# Shaping a minibinder against an Emticicia lipocalin-like protein

The target is a lipocalin-like domain-containing protein from Emticicia.

Target sequence: MKNTVLLLVLLSALACKKPGEYVEPDWNKMFPIESRTFSLRFPTQDWKLVNQQGTDSYVGYFERGADKIYFDYGWYNGTINKDSNPKPLYYEETKIDGHKALIAKQPDGNDILLRAIIYQDSMTSTALSILNPSNEQEIISIFKTHRFK

Starting binder: MRSVREVRRLMVRRFKGGFFPISPPMLLGFHEIVSQLDKLSVEELKRRVEEFFEGVVEYLRRKYAKPQPEAYEEYLRQAEERKEEILRLLDEL

Here is the predicted structure of the unmutated complex.
């Protein structure tokens, strides 16, 4: 059971996801949808983009049934404060395609707001948000497929 | 004064700033007004801004007044402040 077997067990544990935890998407089996300034990938083909137009903000949403992922690409999207009041129920600083990103779950009135901000540069970002997602981990996996064009 | 492009940029900045919660339908409705900056009189633009913010106030009441009353009061204050700033920007066209 020397170091070789311990290494194999560690590698197996790293490859296995806990029940109920986020399962990393199989990128090649996800379906891309392109907006004008970024893309997302979805685990099923029943998502669609409803393009909206804006001046100095590009706004719209992706939808599947009751799930609507709203986006705002542009300036003035601000940040997510991990110490806000009410405090986020979940907060993550990460990188998505090499860009700084913040992901948070927080109370919003009687709703649960799940959102991300992905920074293109100091002025420009994509803000993504959804109220009361049917599957929070699926939505986070979709957020993490974000790519600027 | 200022160009349409400059007033538009400043209006969007003032609308999106601070702790004011913005829903995407609200942002889209705001952009409908912004799209008319070079087509309508300042008087008509102001009337549309007033009507738009009446909708914002009703949205804030429905969503926050009961579950988050302190946040609701602050959001109302911010909505009024942003409305007044936007109305002043329209006078700079």
């Amino acid at each position: 059971m020397k170091n070789t077997v311990l290494l194999l067990v560690l590698l197996s544990a790293l490859a296995c996801k806990k029940p109920g935890e986020y399962v990393e998407p199989d990128w090649n089996k996800m379906f891309p949808i392109e907006s004008r300034t970024f893309s997302l990938r979805f685990p099923t083909q029943d998502w669609k983009l409803v393009n909206q137009q804006g001046t100095d903000s590009y706004v719209g949403y992706f939808e599947r049934g009751a799930d609507k992922i709203y986006f705002d690409y542009g300036w003035y999207n601000g940040t997510i404060n991990k110490d806000s009041n009410p405090k986020p129920l979940y907060y993550e600083e990460t990188k998505i395609d090499g860009h700084k990103a913040l992901i948070a779950k927080q109370p919003d009135g009687n709703d649960i707001l799940l959102r991300a901000i992905i920074y293109q540069d100091s002025m420009t970002s994509t803000a993504l948000s959804i109220l009361n997602p049917s599957n929070e981990q699926e939505i986070i996996s979709i957020f993490k497929t974000h790519r600027f064009k | 004064m200022r160009s349409v492009r400059e007033v538009r940029r400043l209006m969007v900045r003032r609308f999106k700033g601070g702790f004011f919660p913005i829903s995407p339908p609200m942002l889209l409705g705001f952009h409908e007004i912004v799209s008319q900056l070079d087509k309508l009189s300042v008087e008509e633009l102001k009337r549309r801004v007033e009507e738009f913010f009446e909708g914002v106030v009703e949205y804030l009441r429905r969503k926050y007044a009961k579950p988050q009353p302190e946040a609701y009061e602050e959001y109302l204050r911010q909505a009024e402040e942003r409305k007044e700033e936007i109305l002043r920007l329209l006078d700079e066209l």

Every structure and every shift in binding described here is a computed prediction, with no measurement behind it.

## Along the binder's helices

What does K63R do in helix 3 of the starting binder?

Prediction: Predicted affinity falls. Lys63 lies against the target's Asp108 and forms salt bridges with it and Asp111. Arginine keeps the charge and those interactions, while the binder's Pro67 loses touch with target Asn110. The bulkier tip may nudge the nearby loop, but the contacts at position 63 do not explain the result.

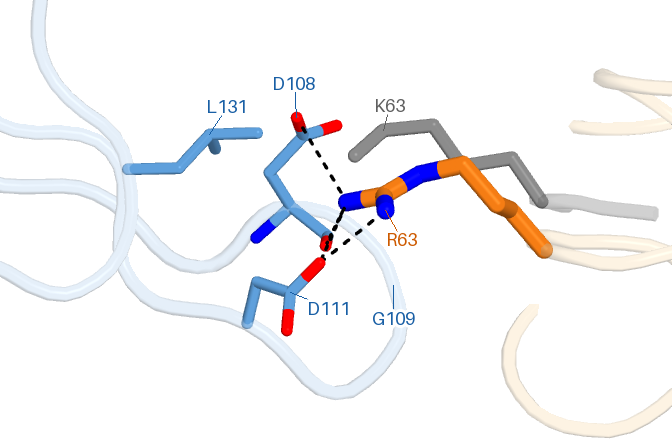
K63R beside target Asp108 and Asp111, with the old side chain in gray, the new one in orange and target residues in blue. Dashes in these pictures mark polar contacts in a single prediction; the text counts only contacts that most of the models share.

How does R8D, a charge reversal in helix 1, fare?

Prediction: The modelled interface deteriorates. Arg8 only grazes the target's Thr55 and Asp56, but aspartate brings a negative charge close to Asp56, and repulsion is the likely cost. The starting binder remains the running best.

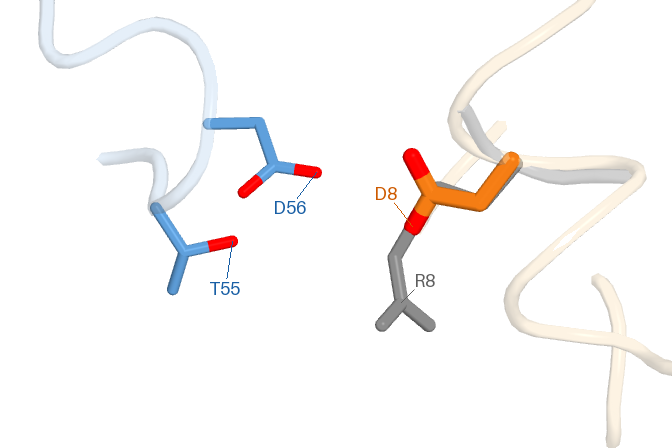
R8D next to target Thr55 and Asp56.

What follows from H31N in helix 2?

Prediction: Predicted affinity is about the same, and the replacement is not kept. His31 brushes the target's Ser57, and the smaller asparagine brushes Ser57 and Val59. Neither makes a firm contact in this pose, so there seems little to gain or lose.

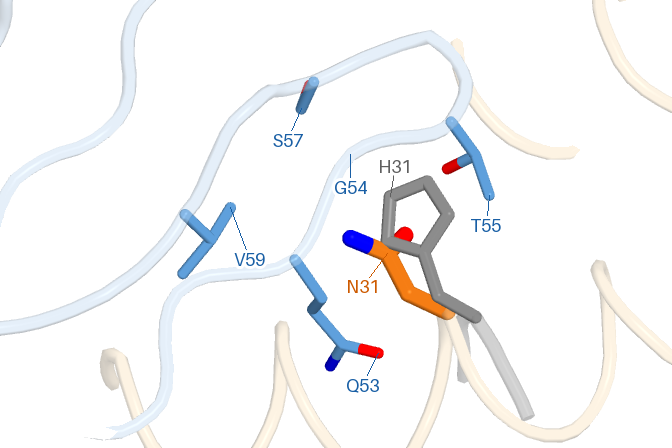
H31N near target Gln53, Ser57 and Val59.

How does the binder respond to R13W in helix 1?

Prediction: Predicted affinity holds level, so Arg13 stays. Arginine and tryptophan both rest against the target's Tyr76. Each offers a broad surface to an aromatic ring, and the positive charge appears dispensable here.

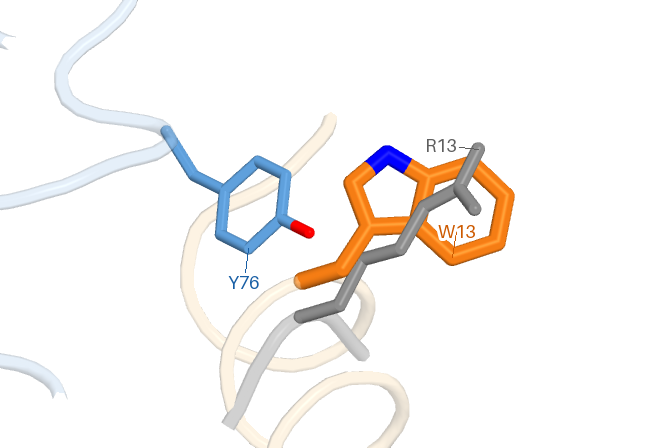
R13W alongside target Tyr76.

What happens with V12Y/I22M, which alters helix 1 and the loop after it?

Prediction: Predicted affinity rises, and this mutant becomes the running best. Val12 hardly reaches the target's Ser57 and Tyr76, whereas the longer tyrosine settles against Asp56 and Tyr76. Neither isoleucine nor methionine at binder position 22 touches the target consistently.

Elsewhere, the binder's Pro21 gains contact with target Asp108 and Leu113, while its Leu27 leaves target Val59. A ring spanning a gap that valine cannot is a plausible explanation, though this mutant alone cannot separate the two replacements.

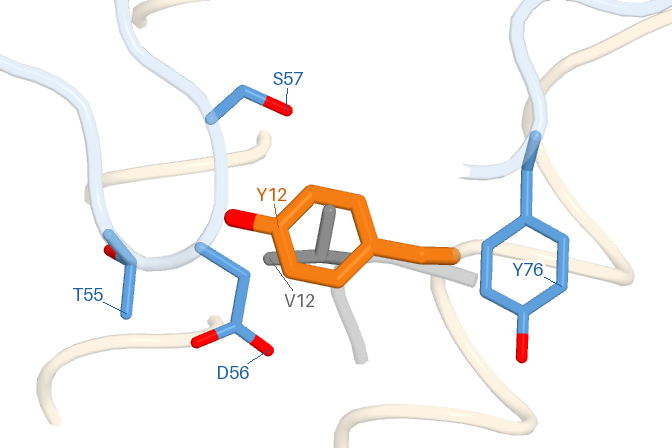
V12Y with target Asp56, Ser57 and Tyr76.

## The loops at binder positions 16 and 68

What is the effect of K16Y, in the loop after helix 1?

Prediction: Predicted affinity is far lower than for the running best. Lys16 forms a salt bridge with the target's Asp72, hydrogen bonds to Ser57, Asn77 and the backbone of Trp75, and lies along Tyr76. With tyrosine, the binder cannot be placed reliably on the target. A rigid, neutral ring presumably cannot stand in for a flexible chain that delivers positive charge into this polar site.

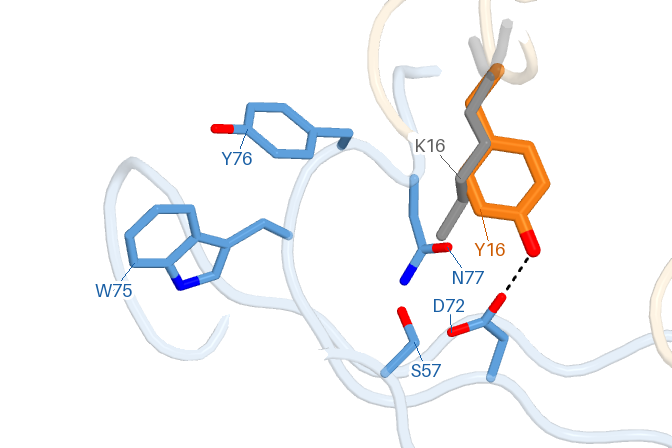
K16Y among target Ser57, Asp72, Trp75, Tyr76 and Asn77.

What about Q68F, in the loop after helix 3?

Prediction: The modelled interface deteriorates, so Gln68 stays. Glutamine touches the target's Gly109 and hydrogen bonds to its backbone. Phenylalanine spreads across target Pro86, Pro107 and Gly109, but its ring cannot make that bond.

Other contacts shift too. Binder Leu28 meets target Tyr70, binder Tyr59 hydrogen bonds to target Asp108, and binder Lys63 meets target Gly109. Meanwhile, Tyr12 loses target Tyr76, and Pro21 loses target Asp108 and Leu113. The new contacts apparently do not repay the losses.

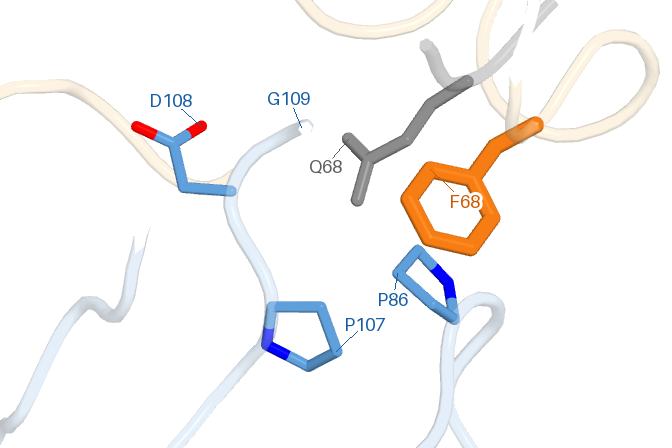
Q68F beside target Pro86, Pro107 and Gly109.

How does K16S, a small polar residue in the loop after helix 1, turn out?

Prediction: Predicted affinity falls steeply, and Lys16 is retained. No dependable binding arrangement emerges. Serine can hydrogen bond, but it has no charge to pair with target Asp72 and is probably too short to reach lysine's partners. Together with K16Y, this suggests that the site needs both reach and positive charge.

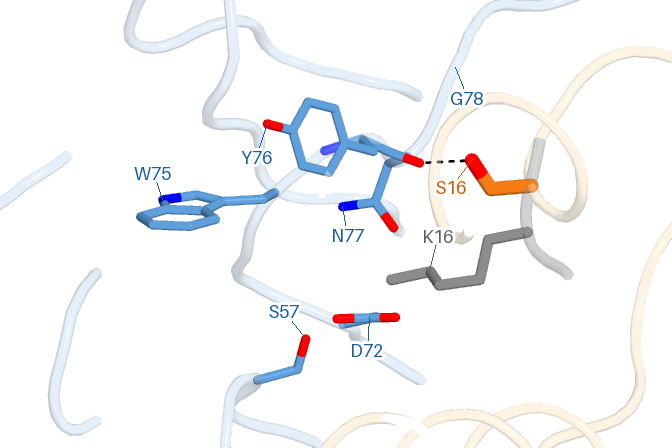
K16S with target Ser57, Asp72, Trp75 and Asn77.

## Helices 2 and 3

What does H31N do in helix 2 of the binder carrying V12Y/I22M?

Prediction: Predicted affinity is higher, and Asn31 joins the running best. In this background, His31 sits against the target's Gly54 and uses its own backbone to hydrogen bond to Thr55. Asparagine instead bonds to the backbone of target Ser57, a job that suits its compact amide.

On helix 1, Arg9 gains a hydrogen bond to target Tyr76, and Tyr12 gains contact with target Ser57 and Trp75, although Arg8 stops resting on target Asp56. The same replacement was neutral earlier, so its value seems to depend on how the rest of the binder sits.

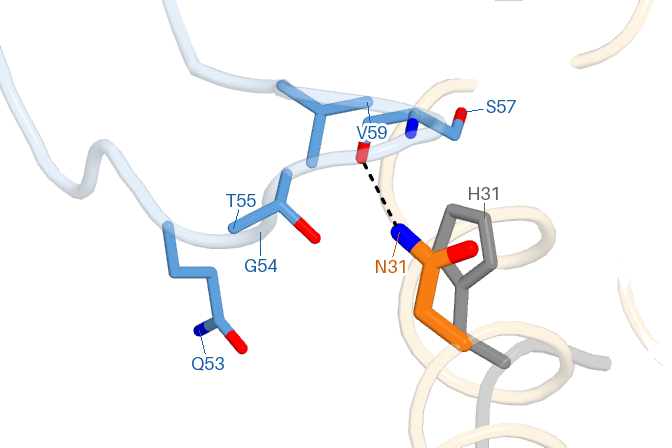
H31N beside target Gly54, Thr55 and Ser57.

What comes of Y64F in helix 3?

Prediction: This mutant has lower predicted affinity and is set aside. Both rings lie against the target's Asp108 and Gly109, but only tyrosine has the hydroxyl that hydrogen bonds to Asp108. Losing that bond is the simplest explanation. Binder Lys16 also loses its packing with target Asn77, as does binder Pro21 with target Leu113.

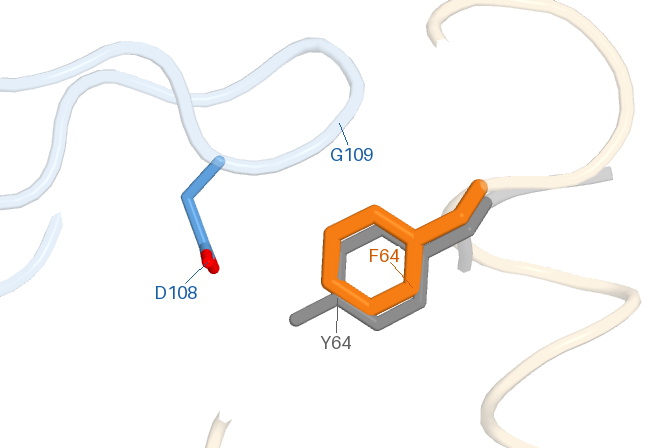
Y64F next to target Asp108 and Gly109.

How does L28V, which shortens a side chain in helix 2, play out?

Prediction: The modelled interface improves, and Val28 is carried forward. Leu28 touches the target's Gln53 and Val59. Valine gives up Val59 but stays against Gln53, which now hydrogen bonds to the backbone of Val28 and to the binder's Asn31. The smaller side chain may leave room for the target's glutamine to reach these partners.

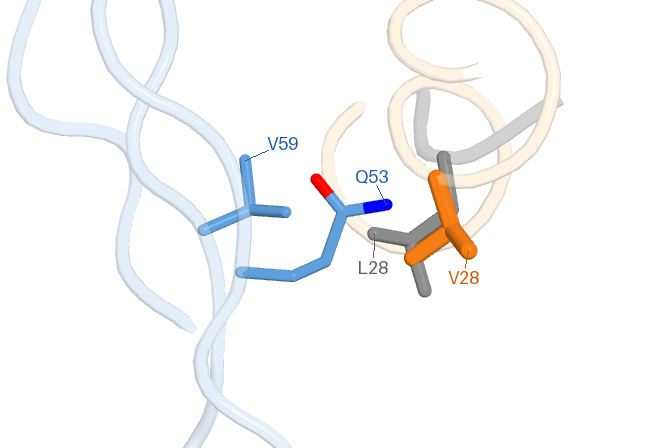
L28V with target Gln53 and Val59.

And P25T, earlier in the same helix?

Prediction: There is little change in predicted affinity, and Pro25 stays. Proline rests on the target's Tyr70, while threonine finds no lasting partner. That contact therefore appears to contribute little.

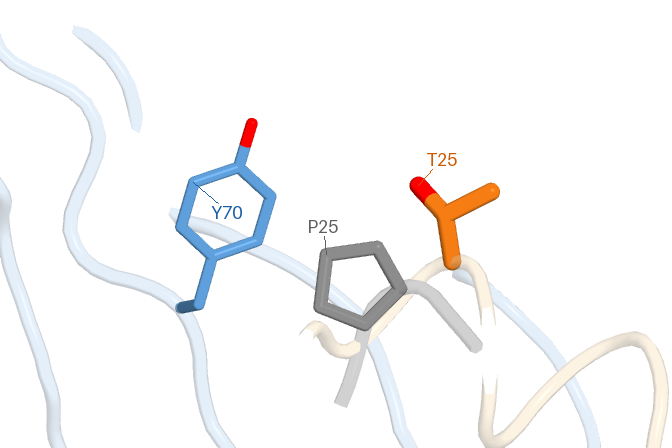
P25T near target Tyr70.

## The loops and helix 1

What does P67M do in the loop after helix 3?

Prediction: Predicted affinity falls, leaving the running best unchanged. Proline and methionine both contact the target's Gly109 and Asn110, so the contacts offer no explanation. One possibility is that proline's ring holds the loop in a useful shape that flexible methionine does not.

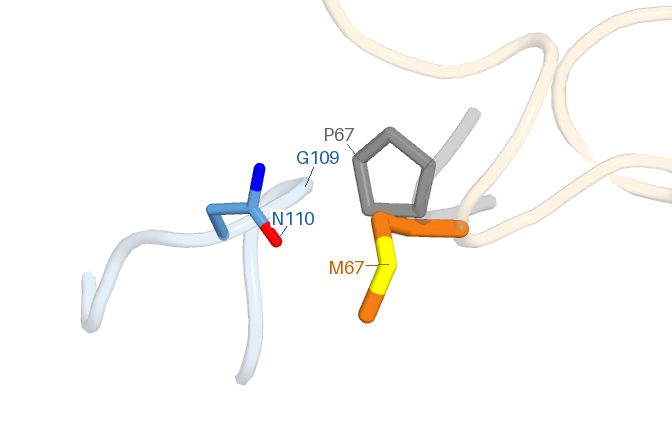
P67M alongside target Gly109 and Asn110.

How does R13Q in helix 1 compare?

Prediction: The modelled interface is about as good as before, and Arg13 is kept. Glutamine lies against target Tyr76, as arginine and tryptophan do. Binder Arg9 adds packing with target Met123, and binder Asn31 with target Gln53, without evident benefit. Position 13 seems to accept varied side chains that can reach the ring.

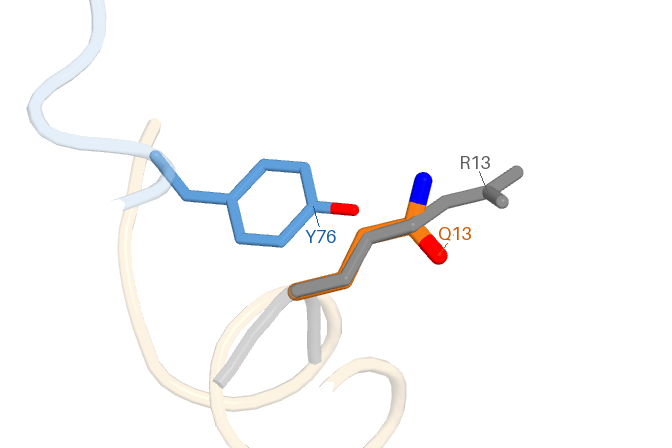
R13Q beside target Tyr76.

What happens when M22I restores the original residue in the loop before helix 2?

Prediction: Predicted affinity is essentially unchanged, and Met22 remains. Neither residue has a steady target contact. The binder's Phe19 picks up target Thr79 and Asn81, while Pro21 loses target Leu113 and Pro25 loses target Tyr70. This neutral reversal points to Tyr12 as the likely source of the gain from V12Y/I22M, although the background has since changed.

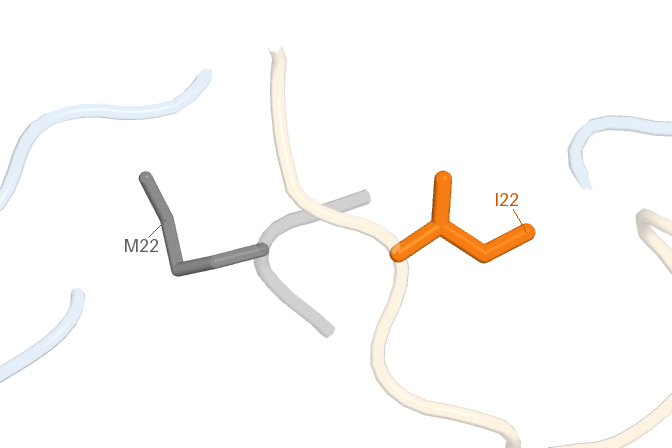
M22I, with the old binder laid onto the new pose and no target residue close enough to draw.

What is the result of P67N/Q68A, in the loop after helix 3?

Prediction: The modelled interface deteriorates sharply, and neither replacement is kept. Asn67 trades proline's packing against target Gly109 and Asn110 for a hydrogen bond to Asn110. Ala68 loses glutamine's contacts with target Pro86 and Gly109, including the bond to the Gly109 backbone. Binder Pro21 also leaves target Leu113. The loop seems to lose much of its grip, but the cost cannot be divided between the replacements.

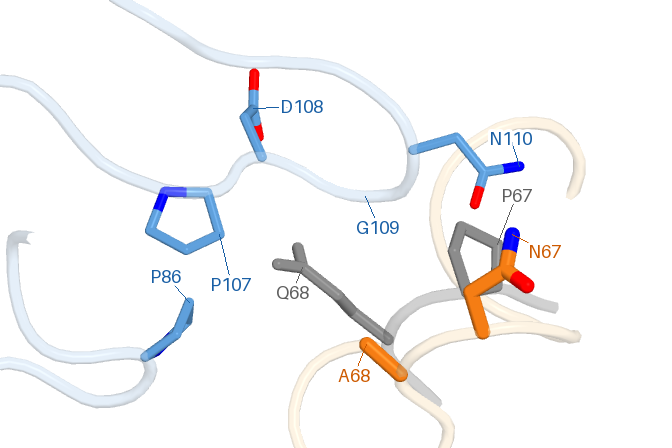
P67N/Q68A with target Pro86, Gly109 and Asn110.

How does N31Y/P67H, placing aromatic residues in helix 2 and the loop after helix 3, fare?

Prediction: Predicted affinity is much lower, and the mutant is dropped. In the running best, Asn31 hydrogen bonds to the target's Gln53 and Ser57 backbone, and Pro67 rests on target Gly109 and Asn110. The mutant has no trustworthy placement from which to read new contacts. Tyrosine may crowd a small polar site, histidine may unsettle the loop, or both.

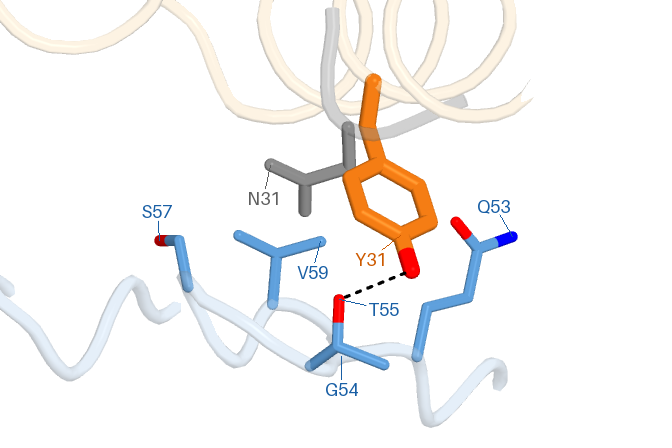
N31Y near target Gln53, Ser57 and Val59.

## The whole interface

The best design overall carries V12Y/I22M/L28V/H31N. Its predicted affinity is far higher than the starting binder's, and its interface is modelled with confidence.

Final binder: MRSVREVRRLMYRRFKGGFFPMSPPMLVGFNEIVSQLDKLSVEELKRRVEEFFEGVVEYLRRKYAKPQPEAYEEYLRQAEERKEEILRLLDEL

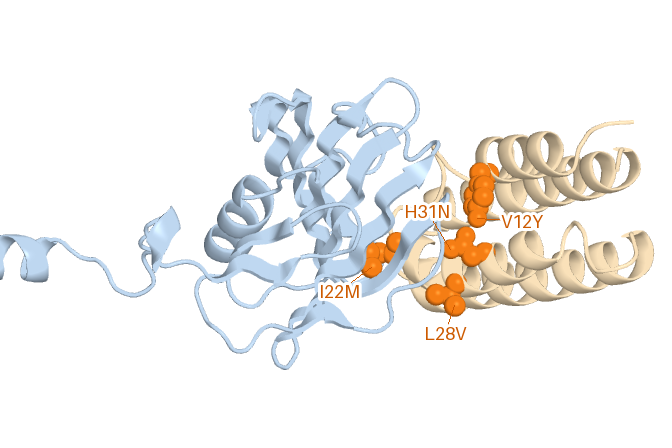
The final complex, with the target in pale blue, the binder in pale orange and side chains that differ from the start as orange spheres.

Above all, the predictions favor lysine at binder position 16, reaching target Asp72 and the hydrogen bond acceptors around it. Along the target's Asp108 to Asp111 stretch, they favor a binder with Lys63 for salt bridges, Tyr64 for its hydroxyl, Pro67 for compact packing and Gln68 for an amide that bonds to the backbone.

Along the target's Gln53 to Ser57 stretch, the preferred binder has an aromatic Tyr12, a short hydrophobic Val28 and, in this setting, a small polar Asn31. Binder positions 13, 22 and 25 tolerate the alternatives tried.

The predictions argue against negative charge at binder position 8, where arginine ends up in a salt bridge with target Asp56. They also disfavor replacing Lys16, disturbing the Pro67 and Gln68 loop, and even the conservative-looking K63R and Y64F.